The starting design is a nanobody directed at a molybdopterin-binding protein from Sphingobacteriales. It sits side-on, touching the target with a face of its framework as well as its three CDR loops. All structures and binding changes here come from computer modelling, not from the lab.

The target sequence: MKKLFTLILFVYAANAFAQEKNQQTSKFAIVGDVEKESVITLDSLKQYKVSEIGDINVTDHTGTFKHKDDKLKGVLLKDVLSHTKFKTTSPKLLSRFYFVCTGVDGYKVVYSWNELYNTMVGDHVYIIMEKNGISIDKMPESIQMTSAADMKTGRRYLHNLDKIVVAQVQ

The starting nanobody: EVQLQESGGGLVQAGGSLRLSCAASGSPISPYVLGWYRQAPGKQREVVAVISSRGKAAYVDSVKGRFTISRDNAKNTVYLQMNSLKPEDTAVYYCNVRKGSPSDPDEWGKGTLVTVSS

In silico complex, binder last:
């Protein structure tokens, strides 16, 4: 009787922890090497310029096709970060900066400052505002990010964005 | 490991209804986002409906109001009720479990063919 109750409680606890890891987000924090930490909400995101992205083929990390998403719209990550003052003493030191975007499940994707602000890739790194006719308010796994110009789009596809850590190489 | 098996496909007249089922085995589906996708002839596989672990559903515009996704965690099963079927709904329908990060392979069923005749 006791061992059965213990096993049942352990199974319930494990399921509860797994469900917490898949919880969708409605906000994320910008933290780390910034002068002032901030929180970005769904309402905040709606204030940015929304671009029409088009269609994307979603792959896994090996490049194997999963599915197509269509009618994507997004806001550029570089625009969202433009309101943040990075902790630096000189503009040339921005080249040492990078951004760690983390979902609630702990999955992380990385962008450098140069990639976002000094390459064409940065013109295609989005927080998704709409896809497949489904707005960000209605997405089960919002907030989502993608790097639409990547060859293997699944590598930096992120669900349930929780935080962006601003860091620099020392 | 989750193994997925769809059922309920077939031939139906326009305006008719079908109910697709996807039975999962190997592990519980309760913590995962589930979905129905379809691949029409000559097209790539695309989303139809998704349902969160907490039961929040979303639909593409072409099926909104006609299709209903639901989940029964106790039976380890996800459903797609398809009403007011149109010839454009003709496709192979796939059940999907998103277990890991977006970069990981998903778990897919083998698919069930739905043919809607005019």
């Amino acid at each position: 009787m006791k061992k059965l109750f213990t096993l049942i409680l352990f199974v319930y606890a494990a399921n509860a922890f797994a469900q917490e890891k898949n919880q969708q987000t409605s906000k994320f924090a910008i933290v780390g090497d910034v002068e002032k930490e901030s929180v970005i909400t769904l309402d905040s995101l709606k204030q940015y310029k929304v671009s029409e992205i088009g269609d994307i083929n979603v792959t896994d990390h090996t490049g194997t096709f999963k599915h197509k998403d269509d009618k994507l719209k997004g806001v550029l990550l570089k625009d969202v970060l433009s309101h943040t003052k990075f902790k630096t003493t000189s503009p040339k030191l921005l080249s040492r900066f990078y951004f760690v975007c983390t979902g609630v499940d702990g999955y992380k994707v990385v962008y450098s400052w140069n990639e976002l602000y000094n390459t064409m890739v940065g013109d295609h790194v989005y927080i998704i505002m709409e896809k497949n006719g489904i707005s960000i308010d209605k997405m089960p796994e919002s907030i989502q990010m993608t790097s639409a110009a990547d060859m293997k789009t699944g590598r930096r596809y992120l669900h349930n964005l929780d935080k962006i850590v601003v860091a620099q190489v020392q | 490991e989750v193994q997925l098996q769809e059922s309920g496909g077939g031939l139906v007249q326009a305006g008719g209804s079908l109910r697709l089922s996807c039975a999962a085995s190997g592990s519980p589906i309760s913590p995962y986002v589930l979905g129905w996708y379809r691949q029409a002839p000559g097209k790539q596989r695309e989303v139809v409906a998704v349902i969160s672990s907490r039961g929040k559903a979303a639909y593409v515009d072409s099926v909104k109001g006609r299709f209903t996704i639901s989940r029964d965690n106790a039976k380890n099963t996800v459903y797609l009720q398809m009403n007011s079927l149109k010839p454009e709904d003709t496709a192979v329908y796939y059940c999907n479990v998103r277990k890991g990060s977006p970069s990981d392979p998903d778990e897919w069923g083998k698919g069930t063919l739905v043919t809607v005749s005019s």

Residues are numbered sequentially along each chain, without an antibody numbering scheme. The nanobody's framework lies along target Phe65 to Lys68, while CDR2 covers target Ile134, Lys138 and Pro140. CDR1 is near target Asn22, and CDR3 reaches target His61, Tyr107 and Tyr157 to His159. Each mutant is compared with the parent sequence, meaning the best design up to that point. Residues belong to the nanobody unless marked as the target's.

The first mutant has isoleucine in place of Ala58 and glycine in place of Ser101, and is predicted to weaken binding sharply. In the parent, Ala58 rests on target Ile134 and Pro140, and Ser101 on target Tyr107. The mutant has no reliable pose. Crowding at 58 or a floppier CDR3 could be responsible, and neither replacement is kept.

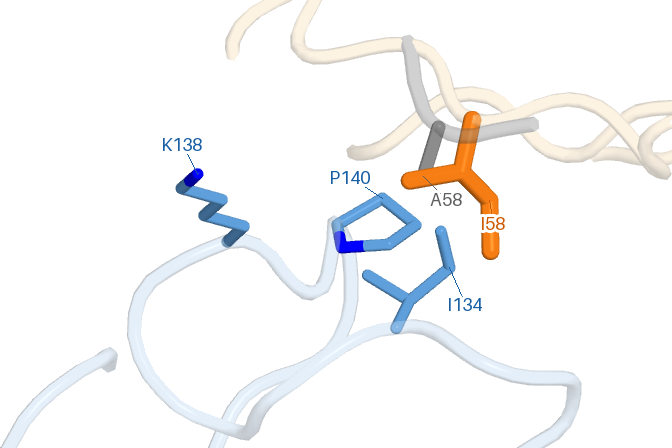
Isoleucine in place of Ala58 near target Ile134, Lys138 and Pro140, with the old side chain gray, the new one orange and target residues blue. Only one of the repeated predictions is pictured each time, with dashes for its possible hydrogen bonds; the description keeps to bonds found in a majority of the models.

With glutamine in place of Arg98 and alanine in place of Ser103, predicted affinity increases. Arg98 forms a salt bridge with target Glu141 but also sits near the positive target Lys66. Glutamine hydrogen-bonds to Glu141 without that repulsion, which may be the better bargain. Ala103 still packs against target Tyr107, though it gives up serine's hydrogen bonds to that residue and target His61. Elsewhere, Ser53 gains a hydrogen bond to target Gln24 while some others disappear. The pair shares the credit and enters the parent sequence.

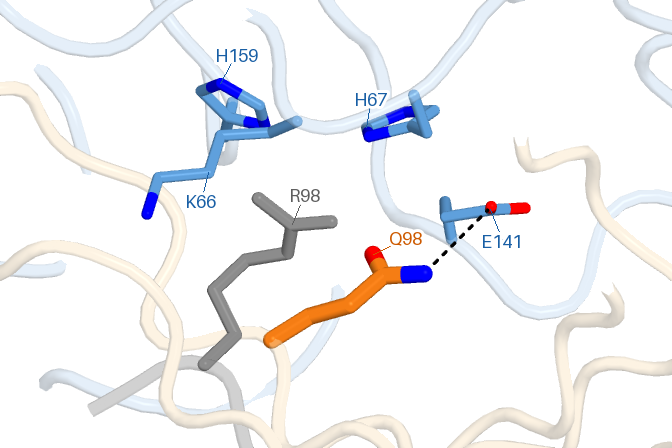
Glutamine in place of Arg98, with target Lys66, His67, Glu141 and His159.

Threonine in place of Tyr32, together with serine in place of Val50, is predicted to be neutral. Position 32 only grazes target Asn22 either way. Serine loosens valine's packing on target Pro140, but new backbone hydrogen bonds from CDR3 may compensate. The parent sequence stays.

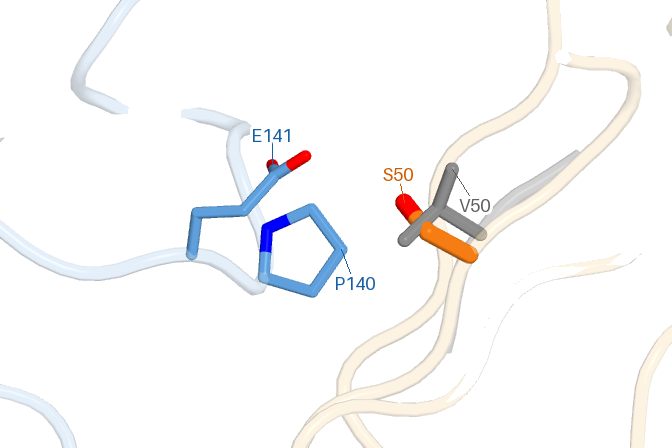
Serine in place of Val50, beside target Pro140 and Glu141.

Isoleucine in place of Pro31 and tyrosine in place of Ala58 are predicted to be strongly deleterious. Pro31 lies against target Asn22 in the parent, and the mutant cannot be placed with confidence. A second bulky residue at 58 suggests little room over target Ile134 and Pro140, although losing the proline may also matter.

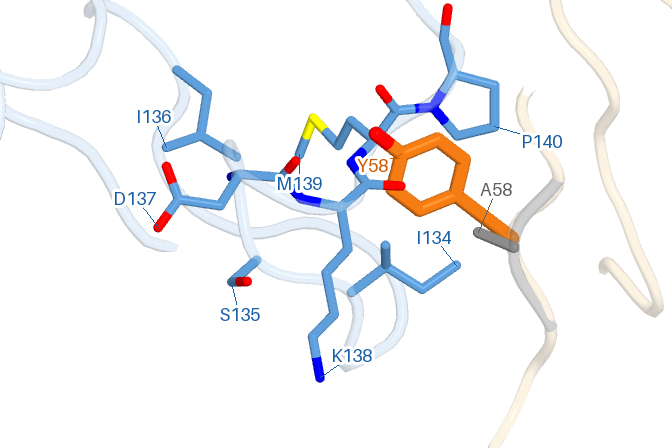
Tyrosine in place of Ala58, laid onto the earlier pose beside target Ile134 through Pro140.

Predicted affinity decreases with tyrosine in place of Ser101. The ring keeps serine's contact with target Tyr107 and adds one with target Asp105, while Lys56 loses its packing on target Met139. The contacts offer no clear cause, but extra bulk here does not pay.

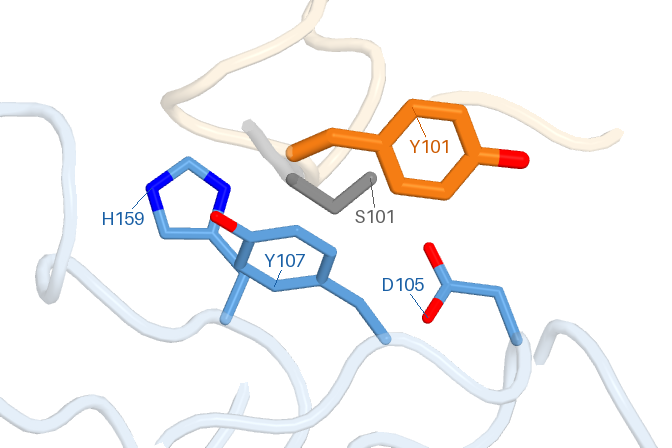
Tyrosine in place of Ser101, with target Asp105, Tyr107 and His159.

A mutant with tryptophan in place of Tyr32 and serine in place of Ala103 is predicted to bind much more weakly. Tryptophan presses on target Asn22, which tyrosine only brushes, while the restored serine has less contact with target Tyr107 than alanine does. The bond from Ser53 to target Gln24 also goes. Either replacement could be at fault.

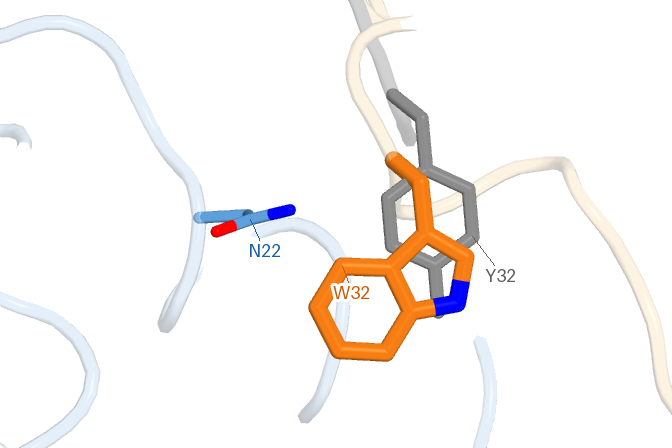
Tryptophan in place of Tyr32, next to target Asn22.

Arginine in place of Ser53 causes a large drop in predicted affinity. Serine hydrogen-bonds to target Gln24, whereas the arginine mutant finds no dependable pose. A long, charged side chain probably cannot fit where the short hydroxyl does.

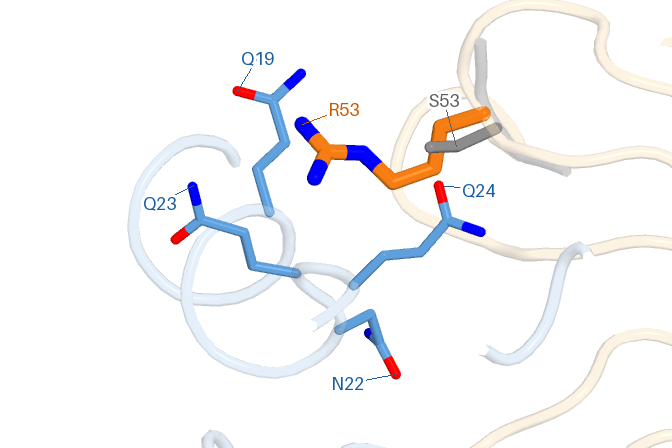
Arginine in place of Ser53, with target Gln19, Asn22, Gln23 and Gln24.

Glutamine in place of Val33 is predicted to be highly deleterious. Valine packs against target Gln24 and Glu141, and without it the modelled complex becomes uncertain. Although these neighbours are polar, the site seems to suit a compact nonpolar residue better than a longer amide.

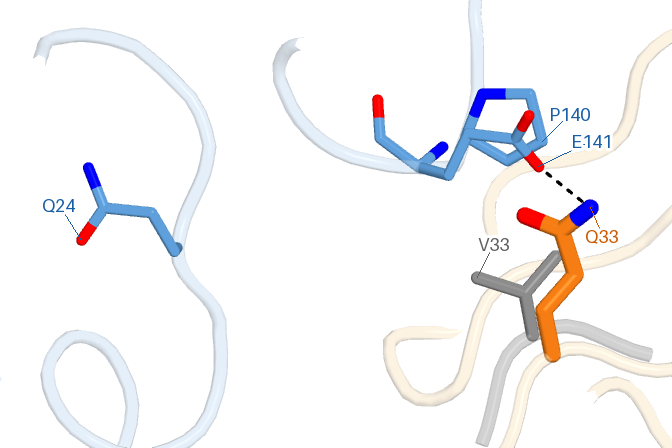
Glutamine in place of Val33, among target Gln24, Pro140 and Glu141.

Combining lysine in place of Ala58 with glutamate in place of Gly100 is predicted to weaken binding greatly. Again no trustworthy pose emerges. Lysine would bring length and charge to alanine's hydrophobic patch, and glutamate adds a side chain where glycine just skims target His159. All three larger residues at 58 point toward a tight space, though each comes with a second replacement.

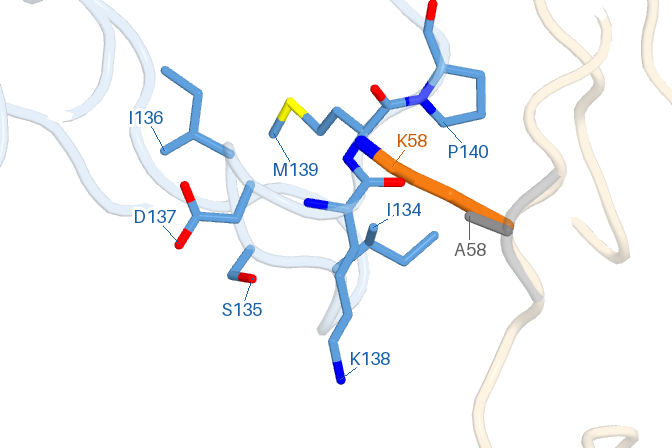
Lysine in place of Ala58, laid onto the earlier pose along target Ile134 through Pro140.

With phenylalanine in place of Tyr32 and tyrosine in place of Lys56, predicted affinity falls steeply. Phe32 loses even the faint touch on target Asn22. Lys56 hydrogen-bonds to the backbone of target Asp137 and Met139, but tyrosine retains only the packing on target Lys138. Lysine's flexible, amine-tipped chain plausibly suits those backbone carbonyls better. Ser53 also loses its bond to target Gln24, and gains in the framework and CDR3 do not make up the difference.

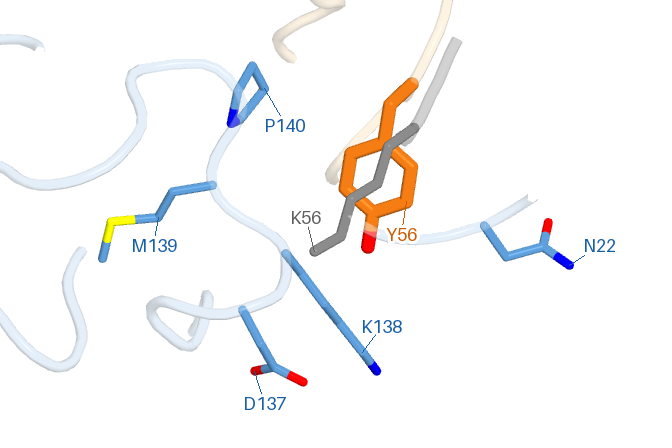
Tyrosine in place of Lys56, with target Asn22 and Asp137 through Pro140.

Glycine in place of Arg54 and serine in place of Pro102 are predicted to strengthen binding. Arg54 hardly reaches target Gln23, and glycine makes no lasting contact. The visible change is in CDR3, where Pro102 rests on target Tyr107 and Arg155. Ser102 instead packs against target Gly154 and Tyr157, forms backbone hydrogen bonds with target Lys66 and Tyr157, and bonds to target His159. Serine offers a backbone NH and a hydroxyl that proline lacks, a likely explanation, though it is not tested alone. Both replacements join the parent sequence.

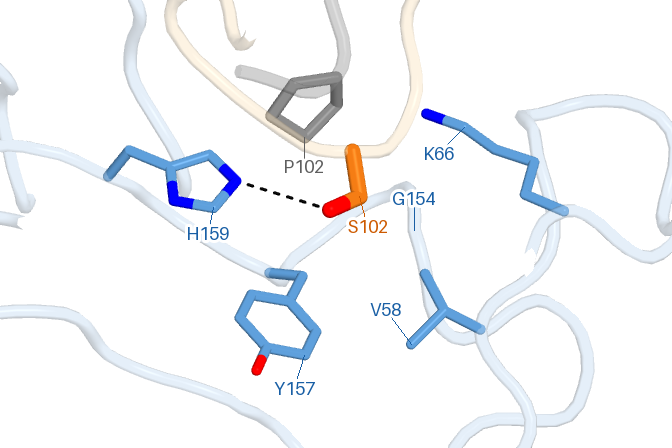
Serine in place of Pro102, with the old binder laid onto the new pose near target Val58, Lys66, Gly154, Tyr157 and His159.

Arginine in place of Ser101 plus lysine in place of Ser102 is predicted to be deleterious. The serines' hydrogen bonds to target Lys66, Tyr107, Tyr157 and His159 give way to glancing contacts with target Asp105 and Tyr107. Long, positive side chains may stop the loop from settling close.

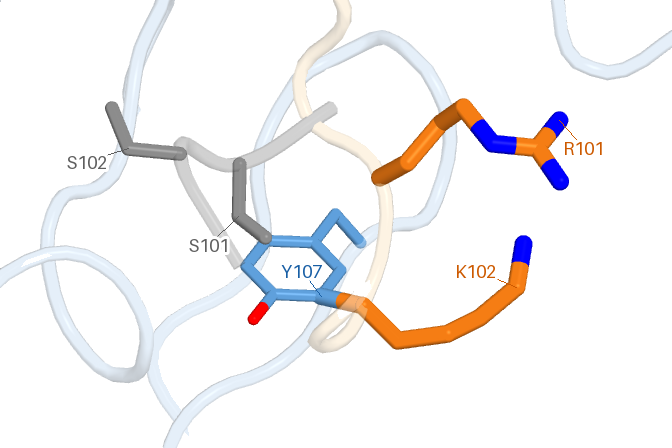
Arginine in place of Ser101 and lysine in place of Ser102, with the old binder laid onto the new pose by target Tyr107.

Arginine in place of Lys99 leaves predicted affinity about the same. Both residues are positive and have only marginal contact with target Asp105 and His159, so little is at stake. Lysine stays.

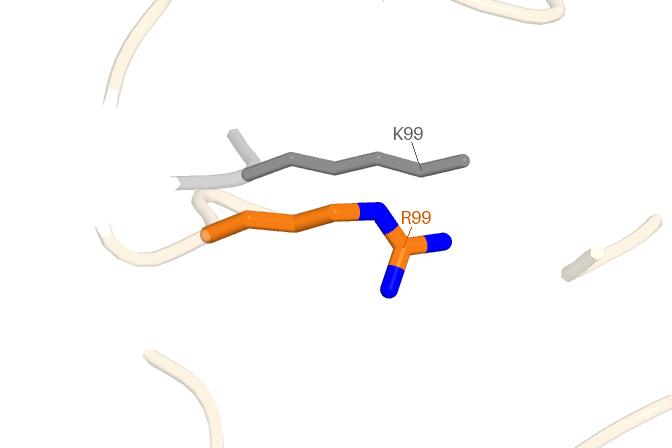
Arginine in place of Lys99, with no target residue close enough to draw.

Methionine in place of Pro31 and proline in place of Gly54 are predicted to be neutral together. Met31 brushes target Asn22 and Gln23, little more than proline does, and position 54 remains out of steady contact. These peripheral replacements are not carried forward.

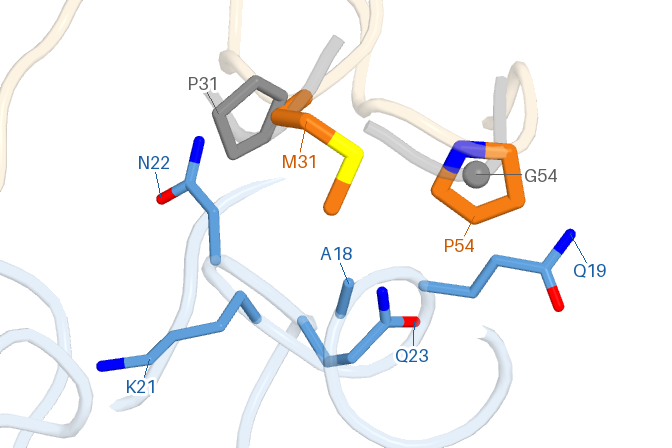
Methionine in place of Pro31 and proline in place of Gly54, with target Ala18, Gln19, Lys21, Asn22 and Gln23.

Aspartate in place of Pro105 is predicted to be strongly beneficial. The proline has no steady contact, and the aspartate merely sits near a like charge, the target's own Asp105, which cannot explain the gain. Nearby, however, Gln98 adds a hydrogen bond to target His159, and Ser101 packs on target Gly103 and bonds to the backbone of target Val104, while Gly100 loses its backbone bonds. Removing the rigid proline may let CDR3 settle into a better fit. This mutant becomes the parent sequence.

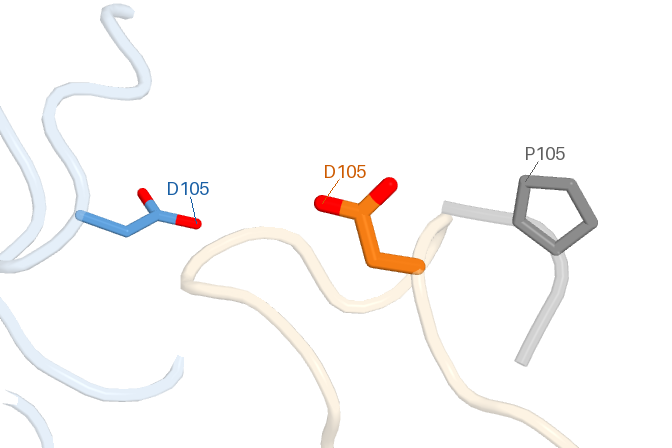
Aspartate in place of Pro105, with the old binder laid onto the new pose near target Asp105.

Leucine in place of Ala57 with serine in place of Asp104 makes little difference to predicted binding. Position 57 stays at the fringe of target Pro140. Ser104 still packs on target Asp60 and His61 and bonds to the latter's backbone. It trades aspartate's other bond to His61 for one to the backbone of target Gly154 and removes a like charge beside Asp60, changes that may roughly cancel. Neither replacement is kept.

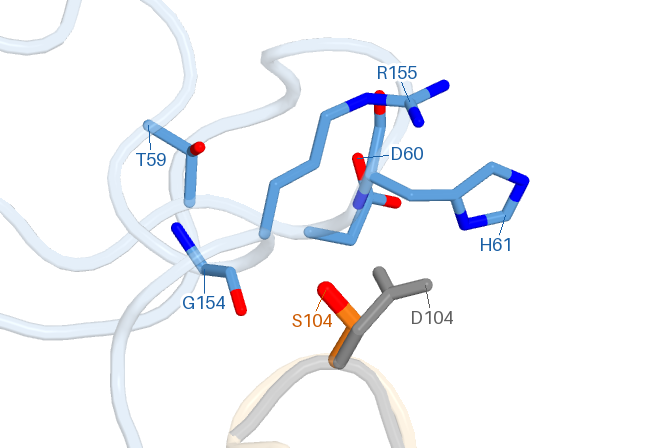
Serine in place of Asp104, with target Thr59, Asp60, His61, Gly154 and Arg155.

The best design overall therefore carries Gly54, Gln98, Ser102, Ala103 and Asp105. Its modelled interface is confident, and its predicted affinity is far above that of the start.

The final sequence: EVQLQESGGGLVQAGGSLRLSCAASGSPISPYVLGWYRQAPGKQREVVAVISSGGKAAYVDSVKGRFTISRDNAKNTVYLQMNSLKPEDTAVYYCNVQKGSSADDDEWGKGTLVTVSS

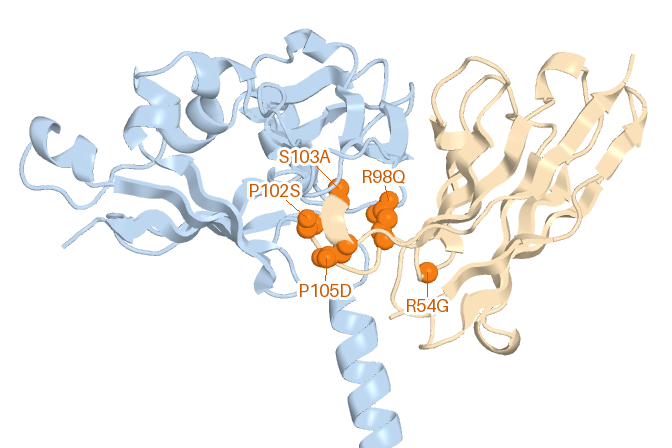
The final complex, with the target pale blue, the nanobody pale orange and the side chains that differ from the start as orange spheres.

For this target, the predictions favor a CDR3 of small or polar residues that lies close enough to hydrogen-bond with the target's backbone. That means neutral glutamine at 98 for target Glu141 and His159, serine at 101 for target Gly103 to Asp105, and serine and alanine at 102 and 103 for target Gly154 and Tyr157. Aspartate is favored over proline at 105, while 104 accepts aspartate or serine against target His61. Framework residues Tyr37, Gln44, Arg45, Glu46 and Trp108, never varied here, hold target Phe65 to Lys68.

The predictions also favor keeping compact valine at 33, small serine at 53, lysine at 56 for the target backbone, and alanine at 58 over target Ile134 and Pro140. They argue against long or bulky side chains at 53, 58, 101 and 102, and against glutamine at 33. The evidence for 56, 58, 98 and 102 to 104 comes from paired replacements, so those preferences are less certain.